# An antibody Fv against a bacterial HNH endonuclease

The target is a bacterial HNH endonuclease: MRTKNAKAISAAEGRYLAMVKRMPCAVCSKPATEAEPSEAHHIEQGLHFTAIPLCDDCHRGSFNGIHGQRRIWSVLKKTELSCLNETIRALQS

The starting Fv, with each chain numbered sequentially: VH: QVQLVQSGAEVKKPGASVKVSCKASGYTDDRDFIHWVRQAPGQGLEWMGWIYPLQGKTNYAQKVQGRVTMTADTSTSTAYMDLRSLRSDDTAVYYCARMDLKLRMDVWGQGTTVTVSS VL: DIVMTQTPLSLSVTPGQPASISCKSSQSLVDSDGNNLLYWYLQKPGQPPQLLIYEASNRASGVPDRFSGSGSGTDFTLKISRVEAEDVGIYYCMQSLEPPFTFGQGTKVEIK

In silico complex, binder last:
């Protein structure tokens, strides 16, 4: 749910977020589907071009999630910034 | 029901290579890691490494680093372990095992016996 | 590397009697959420290993309740309340906290 004080998302930001939700998880590469899209995780809240695609487990899982222990992030040597770099690189191809 | 079926036994001479396959059948989740674990005759279990098939990323035990290559073909649900420059102390049963994202090795292949003799 | 040490290395048990196996790690196996990433496997004769216990104390699917795991940090125990003939084999503890994933030496359980 958007806050009542948030500025409107620009058309470019909206296109970026929509593309992010269709991309595989930036950490584990789980495919996004219509039934189970990726979540757009903002590295910096309110900065929409800092969003990276995460599956639910890599986003919110207690063991693997960025808000939990981050186990799969460590095993696969992923950081928020490395995931953002890979996300941007994928969109430039 | 996930099953892992490995390729058959191999007899090799020192200096040769061996490539063991591990095919998953039944319900599979490509987010699982495939580990390789070996067991020399009368000895305990020795971890060799893992591959994460969705990304092709690997991690090898130091003892086999430089001699092992682990690969996966997600289109056939098959993982491979290639061990080169074989020595007699590589004689062992080689197992593949599925490790889920909760770090449980809950499904194991039947094992592949590799014998290295002069 | 985390060293896993099992005791005893061999155990001969009268059927119906309890058995206890100790596993000690060279460093704590506790993750940031307080979970102990310690796992127990049984390798029956002529078979691959099979998972018995995950995260120190949870039985895997299909494992009888006579098997129980306990302990935390660096000291862990697997108990079999009443050993049966089908429990014969080699028991291994393993840590999954960090690569390289390492096993204990194994404990061979036999029936007298």
């Amino acid at each position: 749910m958007r806050t009542k004080n948030a500025k409107a998302i620009s058309a470019a930001e909206g296109r970026y977020l929509a593309m992010v939700k269709r991309m595989p998880c930036a950490v584990c590469s789980k495919p996004a589907t219509e039934a189970e899209p990726s979540e757009a995780h903002h590295i910096e809240q309110g900065l929409h071009f800092t969003a990276i695609p995460l599956c639910d487990d890599c986003h919110r899982g207690s063991f693997n999630g960025i808000h939990g222990q981050r186990r799969i992030w460590s095993v696969l040597k992923k950081t928020e910034l490395s995931c953002l770099n890979e996300t941007i690189r994928a969109l430039q191809s | 029901q996930v099953q892992l079926v490995q390729s058959g036994a191999e007899v090799k001479k020192p200096g040769a290579s061996v490539k063991v396959s591990c095919k998953a059948s039944g319900y599979t989740d490509d987010r699982d890691f495939i580990h390789w674990v070996r067991q020399a005759p009368g000895q305990g279990l020795e971890w060799m490494g893992w591959i994460y098939p969705l990304q092709g990323k690997t991690n090898y035990a130091q003892k086999v680093q430089g001699r092992v290559t682990m690969t996966a073909d997600t289109s056939t649900s098959t993982a491979y372990m290639d061990l080169r420059s074989l020595r007699s102390d590589d004689t062992a049963v080689y197992y593949c095992a599925r490790m889920d994202l909760k770090l449980r090795m809950d499904v194991w292949g039947q094992g592949t016996t590799v014998t290295v003799s002069s | 590397d985390i060293v896993m040490t099992q005791t005893p290395l061999s155990l001969s048990v009268t059927p119906g009697q309890p058995a206890s196996i100790s596993c000690k790690s060279s460093q704590s196996l506790v993750d940031s959420d307080g979970n102990n990433l310690l796992y127990w496997y049984l390798q029956k004769p002529g078979q691959p290993p099979q998972l018995l216990i995950y995260e120190a104390s949870n039985r895997a699917s299909g494992v009888p309740d006579r098997f129980s795991g306990s302990g935390s940090g660096t000291d862990f125990t697997l108990k079999i309340s009443r050993v049966e003939a089908e429990d014969v084999g080699i028991y291994y503890c393993m840590q999954s906290l960090e690569p390289p994933f390492t096993f204990g030496q194994g404990t061979k359980v036999e029936i007298k």

Every structure and binding outcome here comes from computation rather than experiment.

## The heavy-chain loops

In the first step, the predicted effect of heavy R31Y + Y52H on binding, judged against the starting design, is a large reduction. Heavy R31 originally lies against target C28 and K30 and forms a salt bridge with target D57. Heavy Y52 hydrogen-bonds to the backbone of target C28 and rests against target L76. The variant cannot be placed reliably, so neither substitution can be singled out. The start remains the incumbent, the best design so far and the base for the next step.

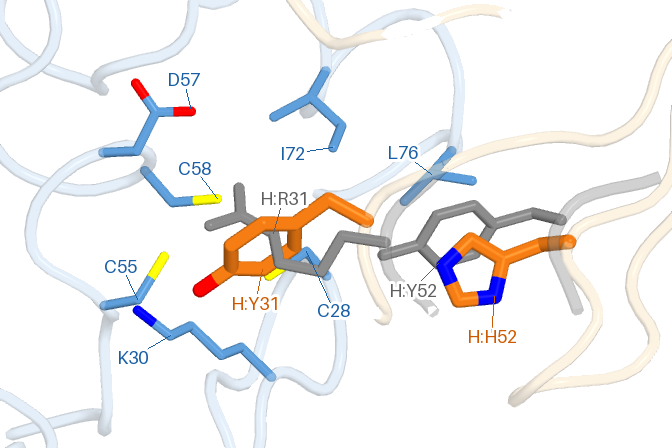
Heavy R31Y + Y52H overlaid on the earlier pose near target C28, K30, D57 and L76, with old side chains gray, new ones orange and target residues blue. These views use one predicted model apiece and draw its polar contacts as dashes; the text counts only contacts that most of the models share.

Heavy F33Y comes out as strongly unfavorable for predicted binding. The phenylalanine sits against V75 and L76 on a target helix, while the tyrosine variant has no dependable pose. Tyrosine adds only a hydroxyl, which suggests that this hydrophobic patch lacks either the room or a hydrogen-bond partner for it. Heavy F33 stays.

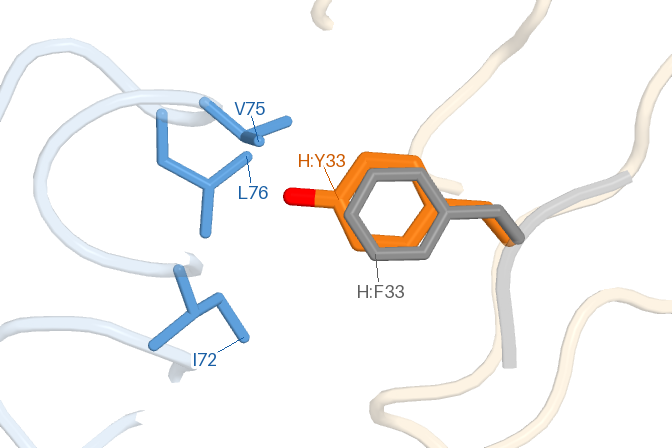
Heavy F33Y overlaid on the earlier pose, beside target I72, V75 and L76.

With heavy L54A + L101M, modelled binding improves greatly over the incumbent. Heavy L54 leans on target S29, whereas alanine only grazes target C28 and S29. At heavy 101, methionine keeps leucine's contact with target I72, reaches target C28 and adds a backbone hydrogen bond to target N64. Elsewhere, heavy L103 picks up target V75, and heavy R31 loses its salt bridge.

A flexible, unbranched methionine may fit this surface better, or alanine may relieve crowding against the target loop. The pair shares the credit and forms the new incumbent.

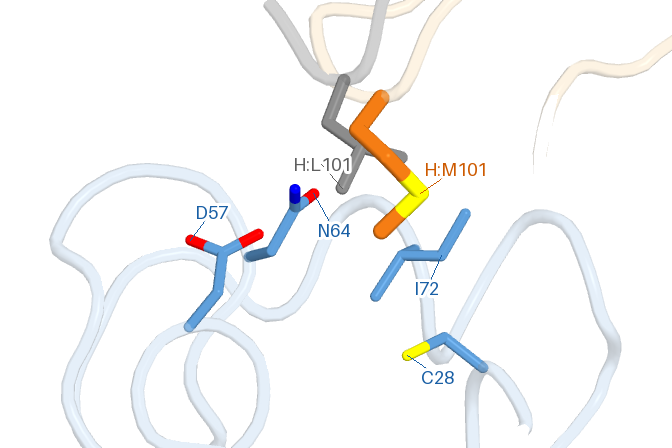
Heavy L101M among target C28, D57, N64 and I72.

## The light-chain loops and their heavy-chain partners

Consider heavy R31E + light D33Q. Relative to the incumbent, predicted affinity is sharply lowered. Beforehand, heavy R31 touches target C28 and K30, and light D33 touches target Q69; afterwards, no reliable pose emerges. A glutamate near target D57 could be repelled, although the light substitution may also contribute. Both are dropped.

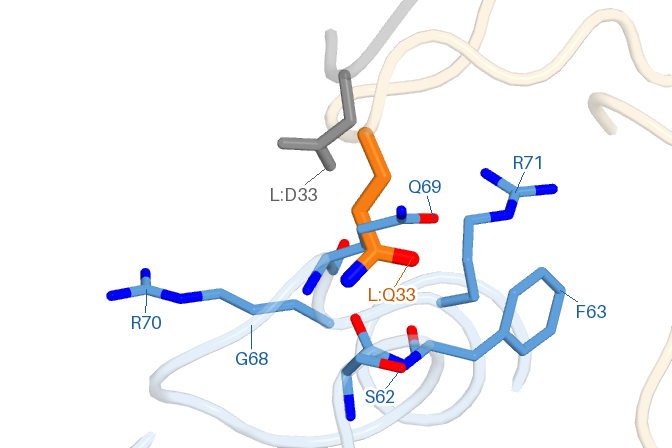
Light D33Q overlaid on the earlier pose, near target F63, Q69 and R71.

Under heavy N59Q + light L37F + light S96R, interaction with the target is expected to be favored, and all three are carried forward. The new side chains make only glancing contacts. Heavy Q59 brushes target K77, where asparagine had no steady partner. Light F37 skims target R71 as leucine did, and light 96 trades a faint touch on target R71 for one on V75.

The clearer change is nearby: light N35 now lies against target R71 and hydrogen-bonds to it, while light E55 forms a salt bridge with it. The benefit may therefore be indirect, with the light chain settling better around this arginine.

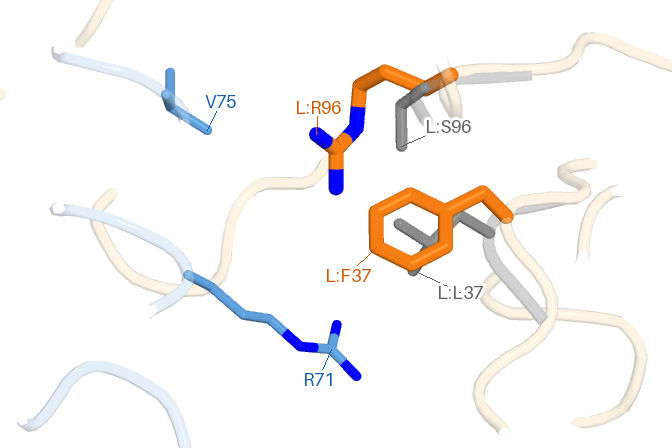
Light S96R + L37F with target R71 and V75.

## Heavy CDR3 and CDR1

After heavy L103F, the binder is predicted to hold the target about as tightly as the incumbent does. Leucine already meets target F63, R71 and I72. Phenylalanine keeps these and adds target V75, which heavy W50 also contacts in this variant. The extra contact brings no clear gain, perhaps because leucine supplies enough hydrophobic surface. Heavy L103 remains.

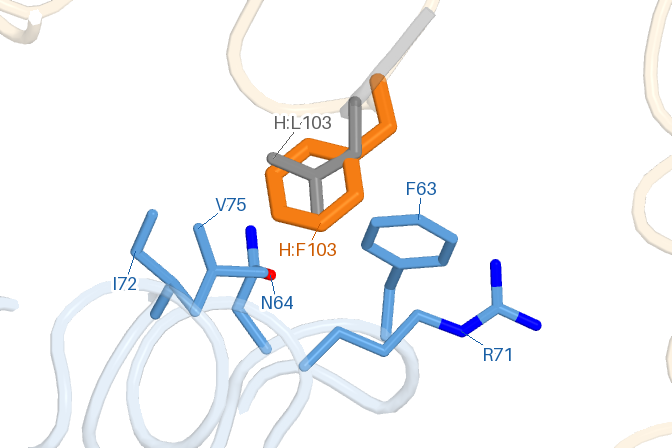
Heavy L103F against target F63, R71, I72 and V75.

The computed effect of heavy R31Q on binding is a large reduction from the incumbent. The Fv adopts a different pose: instead of lying against target C28 and K30, heavy 31 meets target F63 and makes a backbone hydrogen bond to target R71. The incumbent already lacks the salt bridge to target D57, so arginine's length or general positive charge may be what supports the original placement. It is retained.

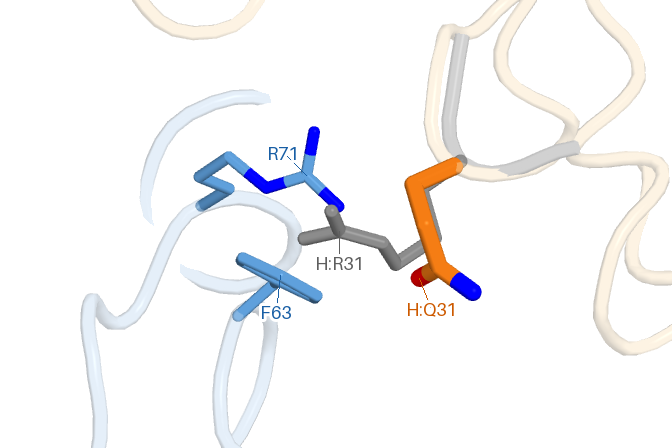
Heavy R31Q near target F63 and R71, with the old binder laid onto the new pose.

## Heavy CDR2 and its surroundings

Heavy Y52W registers as highly unfavorable for modelled binding and is set aside. Tyrosine spans target C28 and L76 while hydrogen-bonding to the C28 backbone, but the tryptophan variant has no trustworthy placement. Being aromatic seems insufficient, since the larger ring may fit poorly and carries no hydroxyl.

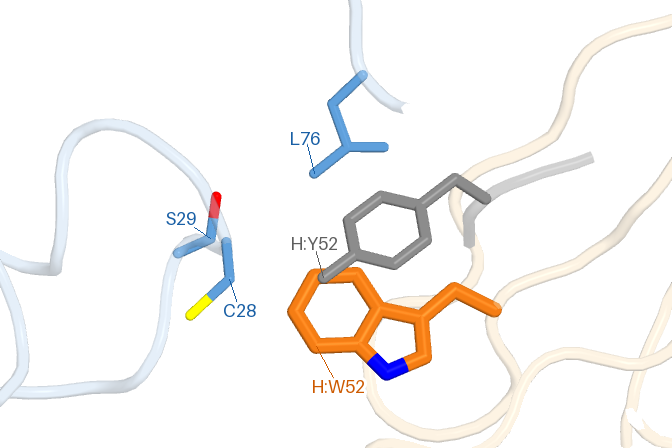
Heavy Y52W with target C28, S29 and L76.

With heavy Y52D, predicted binding deteriorates severely versus the incumbent, and the pose is again uncertain. Aspartate is probably too short to bridge target C28 and L76, and its charge is a poor match for their nonpolar side chains. The tyrosine stays.

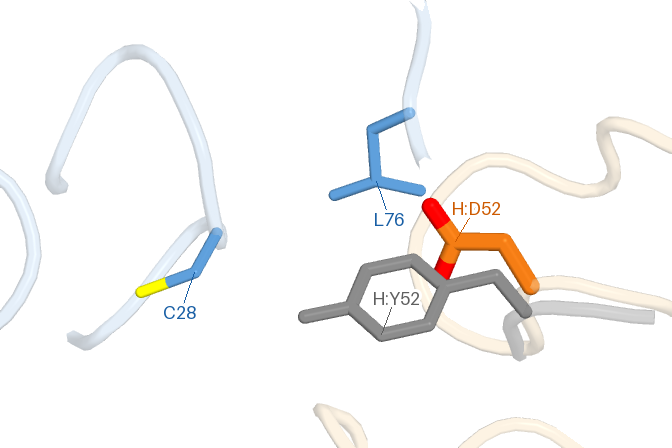
Heavy Y52D overlaid on the earlier pose, beside target C28 and L76.

Consider heavy K57Y. Expected affinity falls far below the incumbent's. Lysine rests on target L76 and hydrogen-bonds to its backbone, despite sitting near the positive target K78. Tyrosine removes that like-charge pairing, yet leaves no reliable pose. A rigid ring may be unable to reach the backbone as a slender, flexible chain can, and lysine is kept.

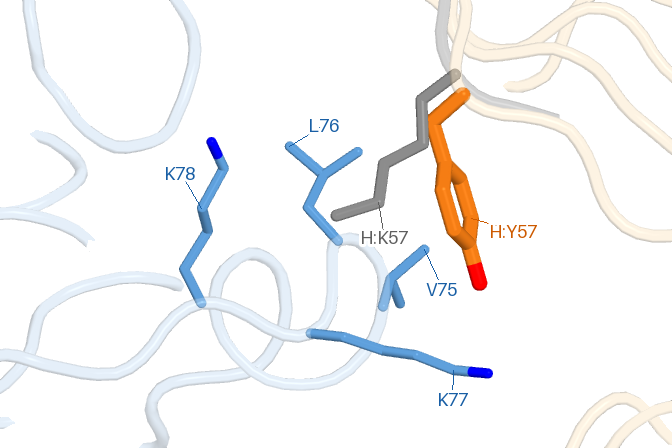
Heavy K57Y overlaid on the earlier pose, along target V75, L76, K77 and K78.

Under heavy K57Q + light N35Y, interaction with the target is predicted to be disfavored. Glutamine preserves both the packing and the backbone hydrogen bond at target L76. Light Y35 lies across target F63, Q69 and R71, but gives up asparagine's hydrogen bonds to Q69 and R71. Those lost bonds are a plausible cause, though removing lysine's charge may matter too. Neither substitution is adopted.

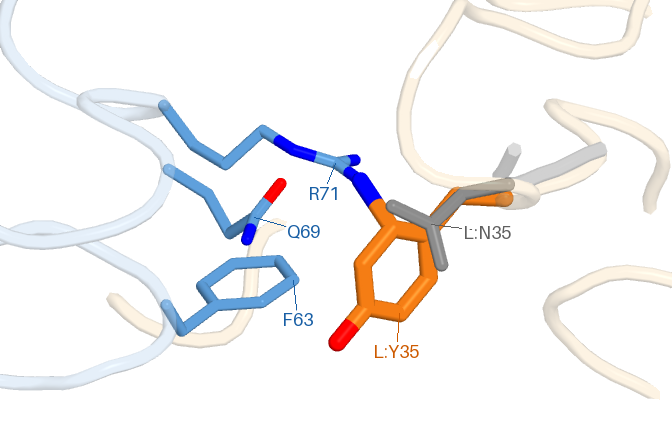
Light N35Y with target F63, Q69 and R71.

After heavy F33L + heavy Y52T + light R96F, the modelled grip is much looser than the incumbent's. Heavy F33 covers target I72, V75 and L76, whereas leucine reaches only L76. Heavy T52 loses target C28 and scarcely meets L76, while light 96 grazes target V75 either way.

Heavy K57 also leaves target L76 for a salt bridge with target E86, and light N35 loses its hydrogen bond to target Q69. Heavy W50 gains contact with target V75 and L76, apparently without making up for the missing rings. The incumbent stands.

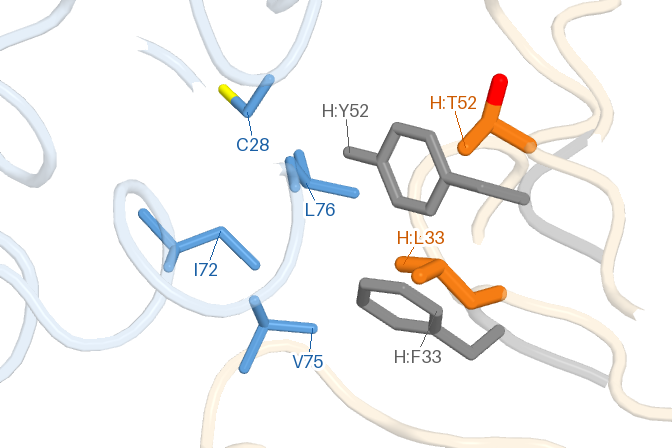
Heavy F33L + Y52T with target C28, I72, V75 and L76.

## Light CDR1 and heavy CDR3

Light D33L is favorable for predicted binding and gives a new incumbent. Leucine rests against target Q69 just as aspartate did, and light F37 now sits firmly against target R71. A nonpolar side chain is cheaper to shield from water than a carboxylate, which may help this loop lie against the target.

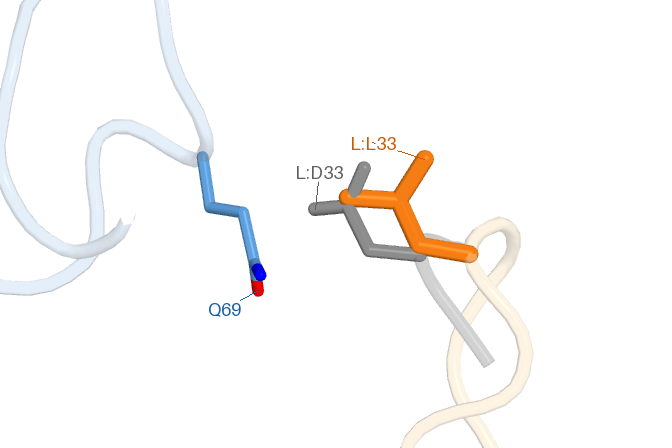
Light D33L beside target Q69.

With light N35Q + F37H, computed binding deteriorates sharply versus the incumbent. Light Q35 still touches target R71 but loses asparagine's hydrogen bond to target Q69. Light H37 replaces phenylalanine's packing against target R71 with a hydrogen bond. Light D31 gains a salt bridge to that arginine, and heavy L103 exchanges target I72 for V75. The new polar contacts seem not to repay the lost fit, and the pair is discarded.

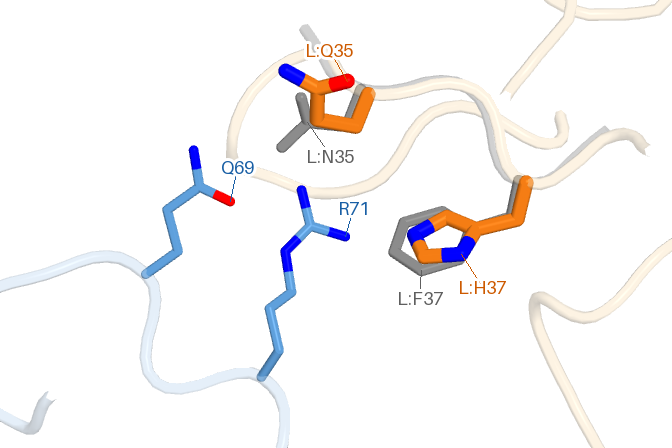
Light N35Q + F37H with target Q69 and R71.

Consider heavy L103D + light L33T. Relative to the incumbent, predicted affinity is greatly lowered. Heavy L103 nestles against target F63, R71 and I72, and light L33 against target Q69, but the variant has no well-defined pose. Burying aspartate beside target F63 and I72 is likely costly even with an arginine nearby, though threonine's share is unknown. Both leucines stay.

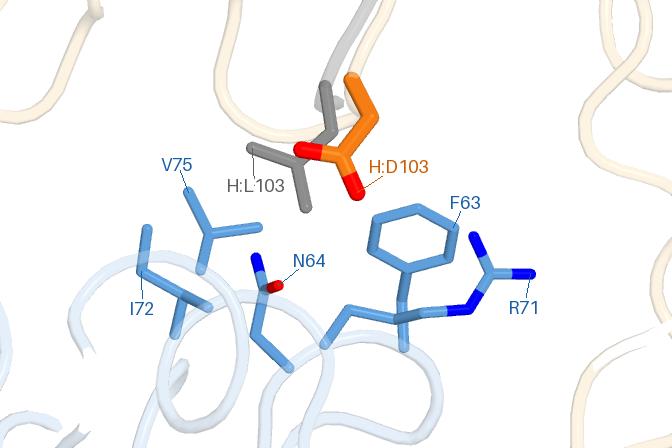
Heavy L103D overlaid on the earlier pose, among target F63, R71 and I72.

## The whole interface

The best design carries heavy L54A + N59Q + L101M and light D33L + L37F + S96R. It has a confidently modelled interface and is predicted to bind far better than the start.

Its sequence is: VH: QVQLVQSGAEVKKPGASVKVSCKASGYTDDRDFIHWVRQAPGQGLEWMGWIYPAQGKTQYAQKVQGRVTMTADTSTSTAYMDLRSLRSDDTAVYYCARMDMKLRMDVWGQGTTVTVSS VL: DIVMTQTPLSLSVTPGQPASISCKSSQSLVDSLGNNFLYWYLQKPGQPPQLLIYEASNRASGVPDRFSGSGSGTDFTLKISRVEAEDVGIYYCMQRLEPPFTFGQGTKVEIK

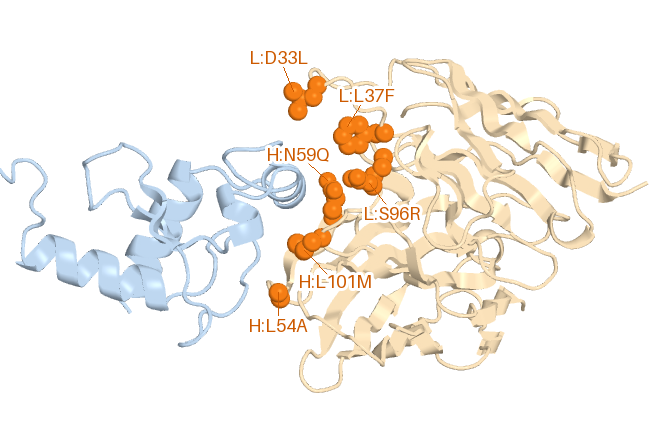
The final complex, with the target pale blue, the binder pale orange and side chains that differ from the start as orange spheres.

The predictions favor hydrophobic cover for target F63, I72, V75 and L76: phenylalanine at heavy 33, leucine or phenylalanine at heavy 103, and methionine at heavy 101, tested only together with alanine at heavy 54. Along target V27 to K30, they favor arginine at heavy 31 and tyrosine at heavy 52, while heavy Q55, never varied, adds hydrogen bonds. Heavy 57 suits a flexible donor such as lysine that can reach the backbone of target L76.

Around target Q69 and R71, the preferred arrangement combines nonpolar light L33 and F37 with hydrogen bonding from light N35 and a salt bridge from light E55. The predictions argue against replacing heavy R31, F33 or Y52, even with similar residues, and against tyrosine at heavy 57. With less certainty, because the substitutions came in pairs, they also discourage an acid at heavy 103 and larger side chains at light 35.